User: What surface does this antibody Fv cover on the DAGKc domain of human diacylglycerol kinase theta?

Target: PDSCPLLVFVNPKSGGLKGRDLLCSFRKLLNPHQVFDLTNGGPLPGLHLFSQVPCFRVLVCGGDGTVGWVLGALEETRYRLACPEPSVAILPLGTGNDLGRVLRWGAGYSGEDPFSVLLSVDEADAVLMDRWTILLDA

Starting design: VH: EVQLVQSGAEVKKPGSSVKVSCKASGYTFDEGNMHWVRQAPGQGLEWIGEIQPFFGLGNYNQKFKDRATLTVDKSTSTAYMELSSLRSEDTAVYYCARDSVSDYYIHVMDIWGQGTLVTVSS VL: DIQMTQSPSSVSASVGDRVTITCKASQGVRKRLAWYQQKPGKSPKLLIYATGNRASGVPSRFSDSGSGTDFTLTISSLQPEDFATYFCQQSLGREITFGGGTKVEIK

Predicted complex (target, then binder):
């Protein structure tokens, strides 16, 4: 049912204006408290808000550096989270999106309908976490 | 100005329950966890638990998990701590305290309520 | 959960003295340790967080150090308003725990 809400992180500086537009669009489609602007305090405010949620999913919108930032924050906070290993999906917005290409998004975000992106995330599975971890170590 | 104002002192009999309120003002109530901490006379601080007001979900010290219930009323920006099956050793000052929102990394209590004395006498 | 052992339980000191309080964690807490001051009849007040970060308005005579399991709070020159009880707190674990407290009294 609705026991696994989505936490969205967007780097509005990624992909030129794409990040900023996407931030606005997701805030219209989701509860605004679930969508976080990474330039405003990074990923920790969102993880703190979700700290006691027993199951949630994460969507990261940005480049490889942004994804690394969010994954690092997850590792730093895992002992405090009720859901220590949430599934993570990536929407690539930058030019160095090798991880996004491996994990599902091809060459990057090209302005697709935000509603279609949310539907794709809803269907994602935990396999993305394992592949992301391998690529970050490289 | 950020403030946490608690309900007044209570005297209870063993076996009963107490519900302490903590009204928050001066910040966005939904964004920070609210902690509850108690202090028996002449003793140290003991963490009871915390609640995230946006989701209404709590995290409890295992010692209190079966007897303590943390809730919020978002419409009044008020947190509540209920402790059931009271014993004389539950006599203490009960504090609410806001988790710091300026540094989410470290989870510290930067604003405290004035405390509520709960006396349990047999 | 993570046990915090604080020593001494009390110390008698004079104005101007250097006072050192220790806090030992049962397992590593990185730098996720905070110090609180509590005066009689008052609520605790945050002094230092994340090891090395003084809260707003806290005088520079308060400092701390440590990482992992062993931490200290130092008052470099004790003032009359510093006679109080001091508590450490860790926040690395799922459950928050406090040290037993150190009462700083007038000699």
């Amino acid at each position: 049912p609705d026991s696994c809400p989505l936490l969205v992180f967007v780097n509005p500086k990624s992909g030129g204006l794409k990040g900023r537009d996407l931030l606005c669009s997701f805030r219209k489609l989701l509860n605004p408290h679930q969508v976080f602007d990474l330039t405003n305090g990074g990923p920790l405010p969102g993880l703190h808000l979700f700290s006691q949620v027993p199951c949630f999913r994460v969507l990261v919108c940005g480049g490889d550096g942004t994804v690394g930032w969010v994954l690092g924050a997850l590792e730093e906070t895992r002992y405090r989270l009720a859901c220590p290993e949430p599934s993570v999906a990536i929407l690539p917005l930058g030019t160095g999106n090798d991880l996004g290409r491996v994990l599902r998004w091809g060459a990057g975000y090209s302005g697709e309908d935000p509603f279609s992106v949310l539907l794709s995330v809803d269907e994602a599975d935990a396999v993305l976490m394992d592949r992301w971890t391998i690529l970050l170590d490289a | 100005e950020v403030q946490l104002v608690q309900s007044g002192a209570e005297v209870k009999k063993p076996g009963s329950s107490v519900k302490v309120s903590c009204k928050a003002s001066g910040y966005t109530f939904d964004e920070g966890n609210m902690h509850w901490v108690r202090q028996a006379p002449g003793q140290g601080l003991e963490w009871i638990g915390e609640i995230q007001p946006f989701f209404g979900l709590g995290n409890y010290n295992q010692k209190f998990k079966d007897r303590a219930t943390l809730t919020v009323d978002k419409s009044t920006s008020t947190a509540y701590m209920e402790l059931s099956s009271l014993r004389s050793e539950d006599t203490a000052v009960y504090y609410c305290a806001r988790d710091s929102v300026s540094d989410y990394y470290i989870h510290v209590m930067d604003i405290w309520g004035q405390g509520t004395l709960v006396t349990v006498s047999s | 959960d993570i046990q915090m052992t604080q020593s001494p339980s009390s110390v008698s000191a004079s104005v101007g003295d250097r006072v050192t309080i220790t806090c030992k964690a049962s397992q590593g807490v990185r730098k996720r340790l905070a110090w609180y001051q509590q005066k009689p009849g008052k609520s605790p007040k945050l002094l230092i967080y994340a090891t090395g970060n003084r809260a707003s308005g806290v005088p520079s005579r308060f400092s701390d150090s440590g990482s992992g399991t062993d931490f200290t709070l130092t008052i470099s020159s004790l003032q009359p308003e510093d006679f109080a009880t001091y508590f450490c707190q860790q926040s690395l674990g799922r459950e928050i725990t406090f040290g037993g407290g150190t009462k700083v009294e007038i000699k």

Reply: It covers helices and adjoining loops. The heavy chain lies mainly over target Leu44 to Val53, and the light chain meets target Glu76 to Ala82. Numbering runs sequentially along each chain. All structures and binding effects here are computed predictions, not laboratory measurements.

User: How do tyrosine in place of light Leu92 and threonine in place of light Gly93 alter the interaction?

Reply: The predicted interaction is enhanced, and this variant becomes the working design. Both old residues only graze target Tyr79 and Arg80. The new tyrosine rests against Tyr79, while the threonine skims it. Aromatic packing may outweigh the loss of salt bridges to target Glu76 and Arg80, though neither substitution can be credited alone.

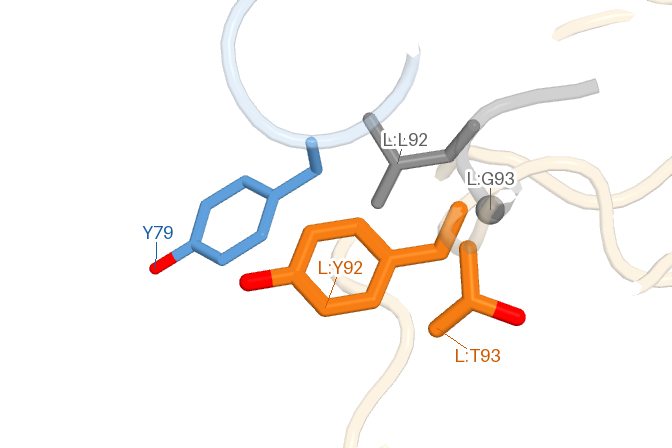
Tyrosine in place of light Leu92 and threonine in place of light Gly93 beside target Tyr79, with old side chains gray, new ones orange and target residues blue. Each close-up shows one of several predicted models, with close polar atoms joined by dashes; the text follows the consensus of the predictions, so the two can differ.

User: Are histidine in place of heavy Phe54 and glutamate in place of light Ser91 bad news?

Reply: Yes, predicted binding suffers, so both are dropped. Histidine keeps the phenylalanine's contacts with target His33 and Leu49, but glutamate loses the serine's faint touch on target Arg80, and light Tyr92 slips off target Tyr79. Either added polarity beside Leu49 or the light chain's disturbance could be responsible.

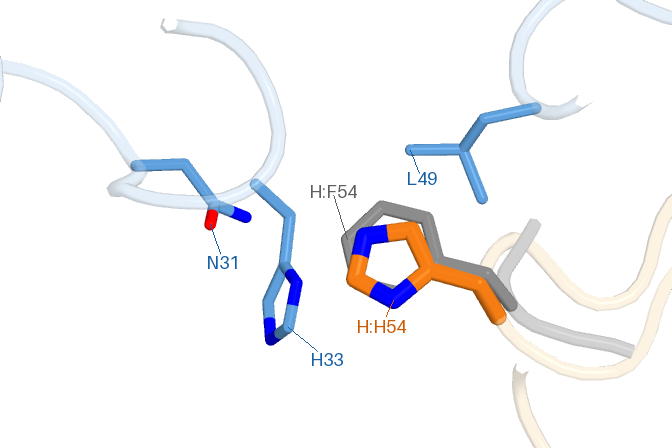
Histidine in place of heavy Phe54, with target Asn31, His33 and Leu49.

User: Phenylalanine in place of heavy Ile106, tryptophan in place of light Arg32: good idea or bad?

Reply: Good idea: modelled affinity rises, and both are kept. The isoleucine meets target His48 and Arg80, and phenylalanine also reaches target Leu47, Ser51 and Thr77. Tryptophan trades a hydrogen bond to the backbone of target Glu76 for packing against Glu76 and Arg80. The larger rings plausibly fill the interface better, but their shares are unknown.

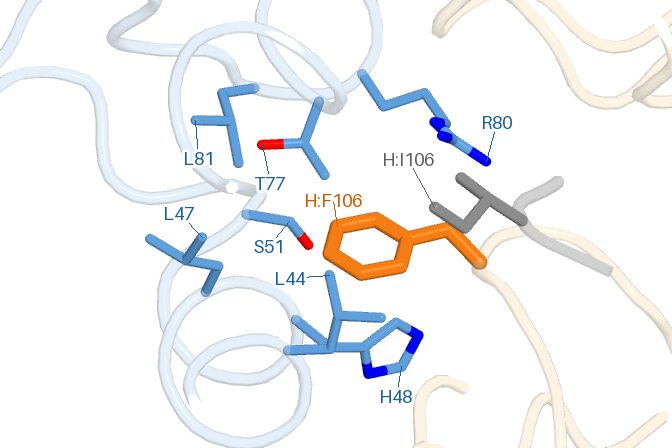
Phenylalanine in place of heavy Ile106, with target Leu47, His48, Ser51, Thr77 and Arg80.

User: Do glutamate in place of heavy Phe106 and tryptophan in place of light Tyr92 make a better or worse binder?

Reply: A worse one, by prediction, so neither stays. Tryptophan still lies against target Tyr79, but glutamate gives up the phenylalanine's broad contact and merely brushes target Arg80. A charge may be costly in this sheltered spot, though the tryptophan could contribute.

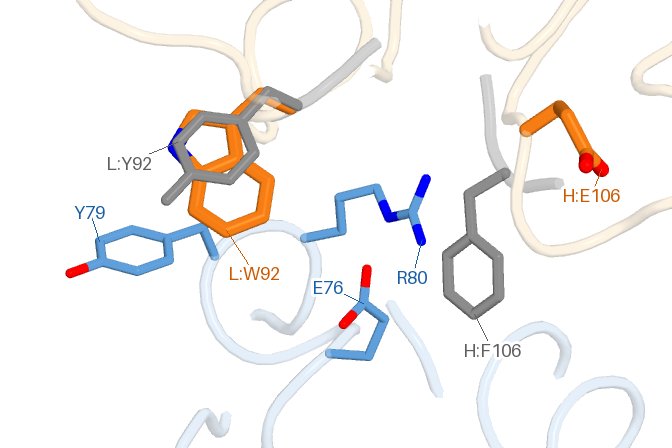
Glutamate in place of heavy Phe106 and tryptophan in place of light Tyr92 near target Glu76, Tyr79 and Arg80, with the old binder overlaid on the new pose.

User: What do leucine in place of heavy Gln52 and tyrosine in place of heavy Phe54 do to the interaction?

Reply: The computed interaction is diminished, and the working design stands. Both positions still touch target Leu49, and the tyrosine adds a hydrogen bond to target Asn31. However, heavy Phe55 leaves Leu49, while heavy Asn33 and Val101 leave target His48, which may cost more than the bond returns.

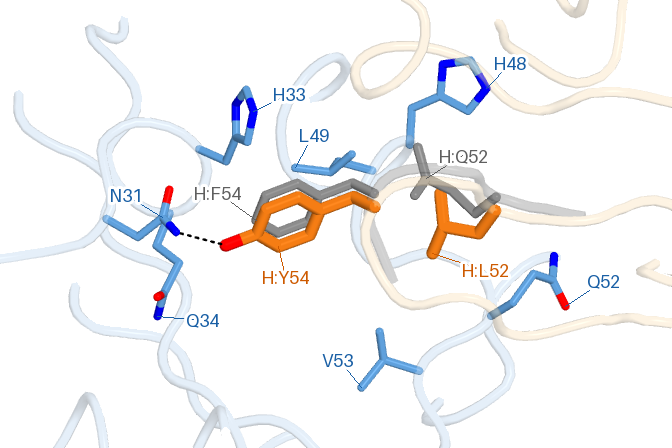
Leucine in place of heavy Gln52 and tyrosine in place of heavy Phe54, with target Asn31, His33, His48 and Leu49.

User: Is glutamate in place of heavy Tyr104 bad news for binding?

Reply: No, the prediction is neutral, and it is not adopted. The tyrosine has no stable contact in the working design, and glutamate only grazes target Leu44, so little seems to depend on this side chain.

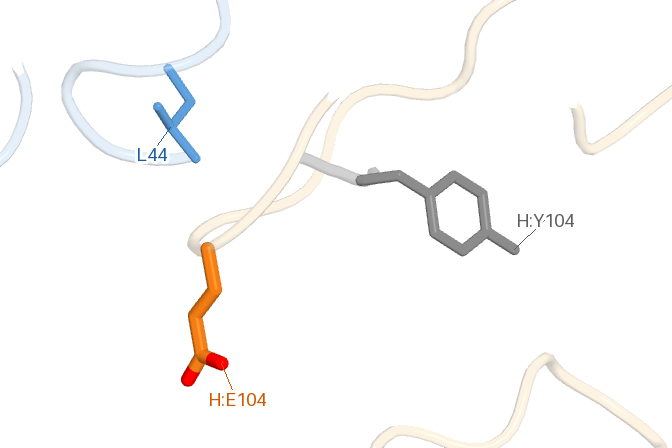
Glutamate in place of heavy Tyr104 near target Leu44, with the old binder overlaid on the new pose.

User: Phenylalanine in place of heavy Val101, methionine in place of light Tyr92: good idea or bad?

Reply: Neither, really. Expected binding holds steady, and the working design stays. Valine's contact with target Pro45 and His48 shifts to His48 and Leu49 with phenylalanine. Methionine takes over against target Tyr79, suggesting that this contact does not require a ring.

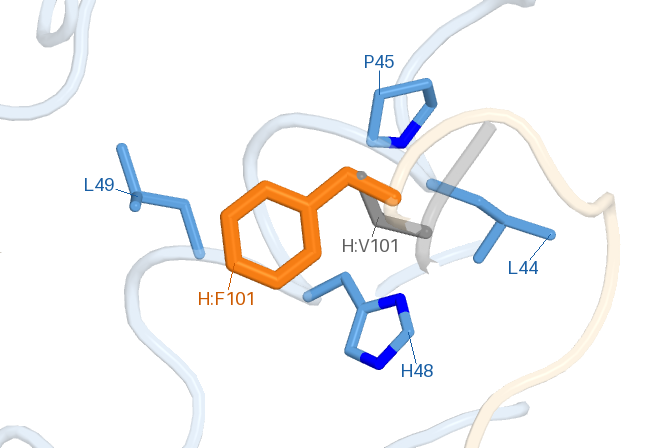
Phenylalanine in place of heavy Val101, with target Leu44, Pro45, His48 and Leu49.

User: Is the binder better or worse with leucine in place of heavy Gln52 and threonine in place of heavy Ser102?

Reply: It is predicted to be worse, so both are discarded. Leucine meets target Leu49 as glutamine does, and heavy position 102 has no lasting contact either way. Heavy Asn33 again loses target His48. Both variants with this leucine fall back, which casts suspicion on it without isolating it.

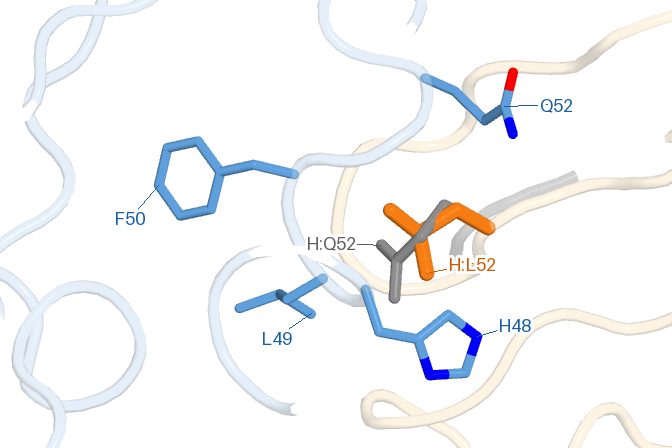
Leucine in place of heavy Gln52, with target His48, Leu49, Phe50 and Gln52.

User: How does histidine in place of heavy Leu57 alter the interaction?

Reply: It leaves the modelled strength essentially unaltered, so leucine remains. Histidine keeps the contacts with target Gln52 and Val53 and adds target Pro54, perhaps offset by packing lost elsewhere on target Leu44, Leu47 and His48.

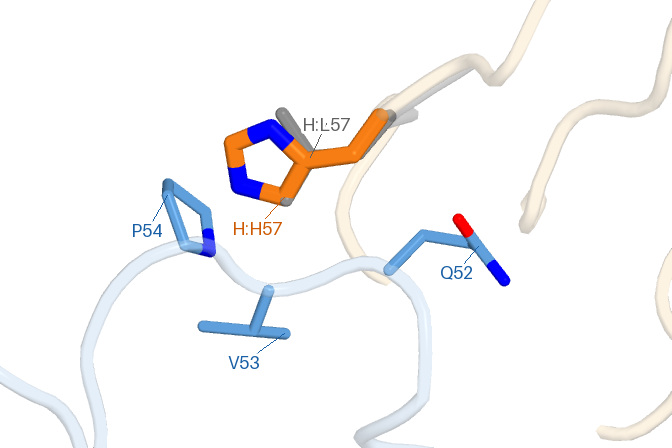
Histidine in place of heavy Leu57, with target Gln52, Val53 and Pro54.

User: Are aspartate in place of heavy Thr28 and glutamate in place of heavy Asp103 bad news?

Reply: No, good news: predicted binding rises, and both carry forward. Neither old residue has a stable contact, and the new ones only skim target His33 and Leu44, respectively. These contacts do not explain the gain.

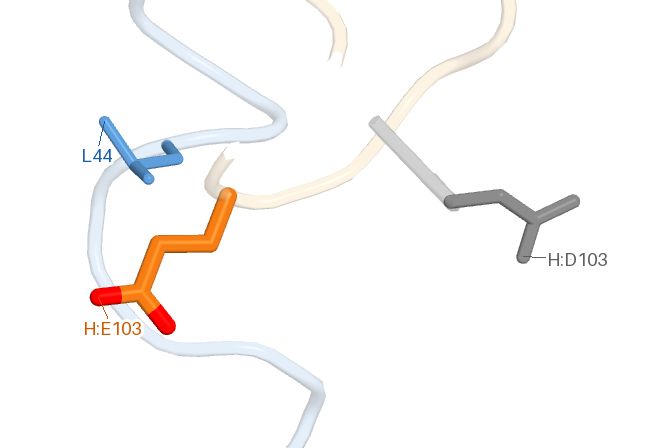
Glutamate in place of heavy Asp103 near target Leu44, with the old binder overlaid on the new pose.

User: Proline in place of heavy Phe106: good idea or bad?

Reply: Neither. Computed binding holds steady, and phenylalanine stays. Proline retains target Arg80 but loses target Leu47, His48 and Thr77. Neighbours may compensate, as heavy His107 picks up His48 and heavy Glu103 hydrogen-bonds to the backbone of target Gly42.

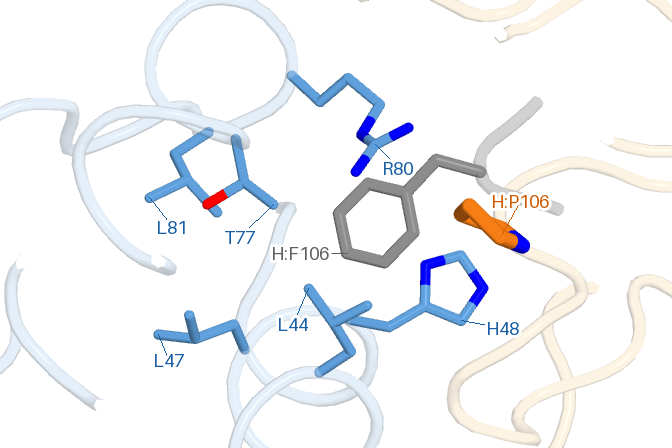
Proline in place of heavy Phe106, with target Leu47, His48, Thr77 and Arg80.

User: Does tyrosine in place of heavy Gly32 give a better or worse binder?

Reply: A better binder is predicted, and it becomes the working design. Glycine has no steady contact, whereas tyrosine just reaches target His48, and heavy Phe106 gains a backbone hydrogen bond to target Arg80. The benefit may be indirect, perhaps from steadier loops.

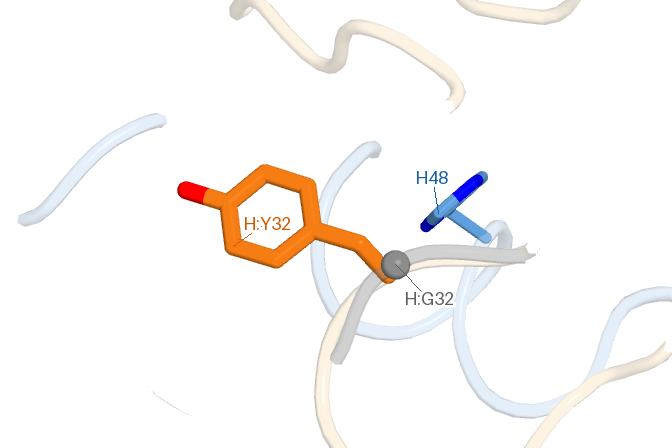
Tyrosine in place of heavy Gly32, with target His48.

User: How do threonine in place of heavy Gln52 and aspartate in place of heavy Tyr104 affect the interaction?

Reply: It is slightly diminished in the prediction, so neither is kept. Threonine preserves the contact with target Leu49, and aspartate, like the tyrosine, hardly reaches target Leu44. Heavy Glu50 stops packing against target Gln52, a possible source of the small loss.

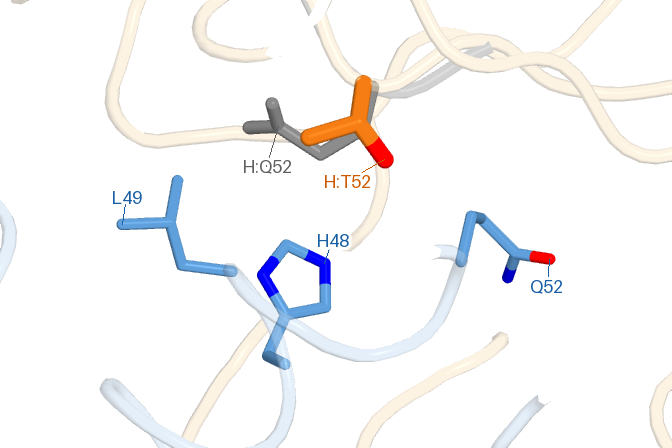
Threonine in place of heavy Gln52, with target His48, Leu49 and Gln52.

User: Are tyrosine in place of heavy Phe54 and proline in place of heavy Phe106 bad news?

Reply: Yes, predicted binding suffers greatly, and both are rejected. Tyrosine keeps the old packing and adds hydrogen bonds to target Asn31 and Gln34. Proline loses target Leu44, His48 and Thr77, along with the backbone hydrogen bond to target Arg80. Proline alone is tolerated in the earlier design, so the cause could be the tyrosine, the pairing, or a new reliance on that bond.

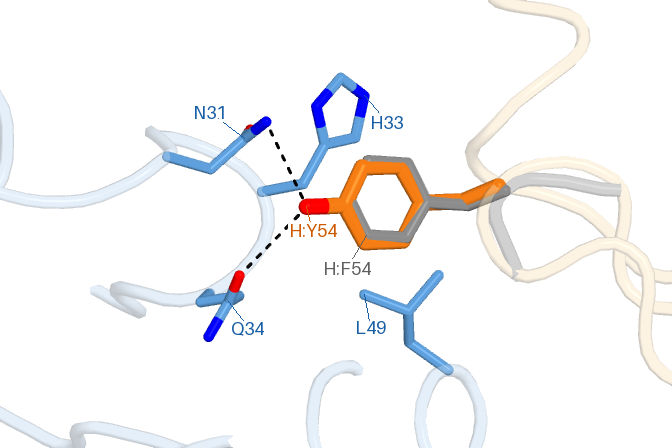
Tyrosine in place of heavy Phe54, with target Asn31, His33, Gln34 and Leu49.

User: Which design is best overall?

Reply: The one carrying heavy Asp28, Tyr32, Glu103 and Phe106 with light Trp32, Tyr92 and Thr93. It is predicted to bind far better than the start, with a confidently modelled interface.

Final design: VH: EVQLVQSGAEVKKPGSSVKVSCKASGYDFDEYNMHWVRQAPGQGLEWIGEIQPFFGLGNYNQKFKDRATLTVDKSTSTAYMELSSLRSEDTAVYYCARDSVSEYYFHVMDIWGQGTLVTVSS VL: DIQMTQSPSSVSASVGDRVTITCKASQGVRKWLAWYQQKPGKSPKLLIYATGNRASGVPSRFSDSGSGTDFTLTISSLQPEDFATYFCQQSYTREITFGGGTKVEIK

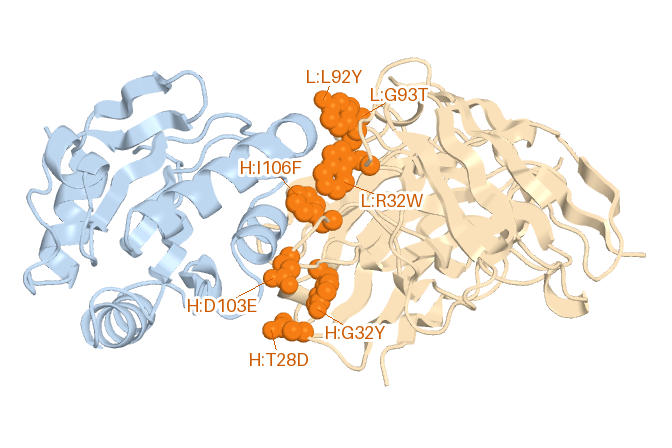
The final complex, with the target pale blue, the binder pale orange and side chains that differ from the start as orange spheres.

User: What does this target want from a binder?

Reply: The predictions favor nonpolar cover over target Leu49, Phe50 and Val53, supplied by heavy Phe54, Phe55 and Leu57, with glutamine retained at heavy 52. Heavy Val101 and Phe106 cover target Leu44 and His48. Around target Tyr79 and Arg80, they favor bulky, uncharged side chains at heavy 106, light 32 and light 92, alongside hydrogen bonds from light Arg94. At the margins, they favor tyrosine at heavy 32 and, as a pair, heavy Asp28 and Glu103.

The cautions all come from paired substitutions: avoid more polar rings at heavy 54, leucine or threonine at heavy 52, and glutamate at heavy 106 or light 91, even with target Arg80 nearby.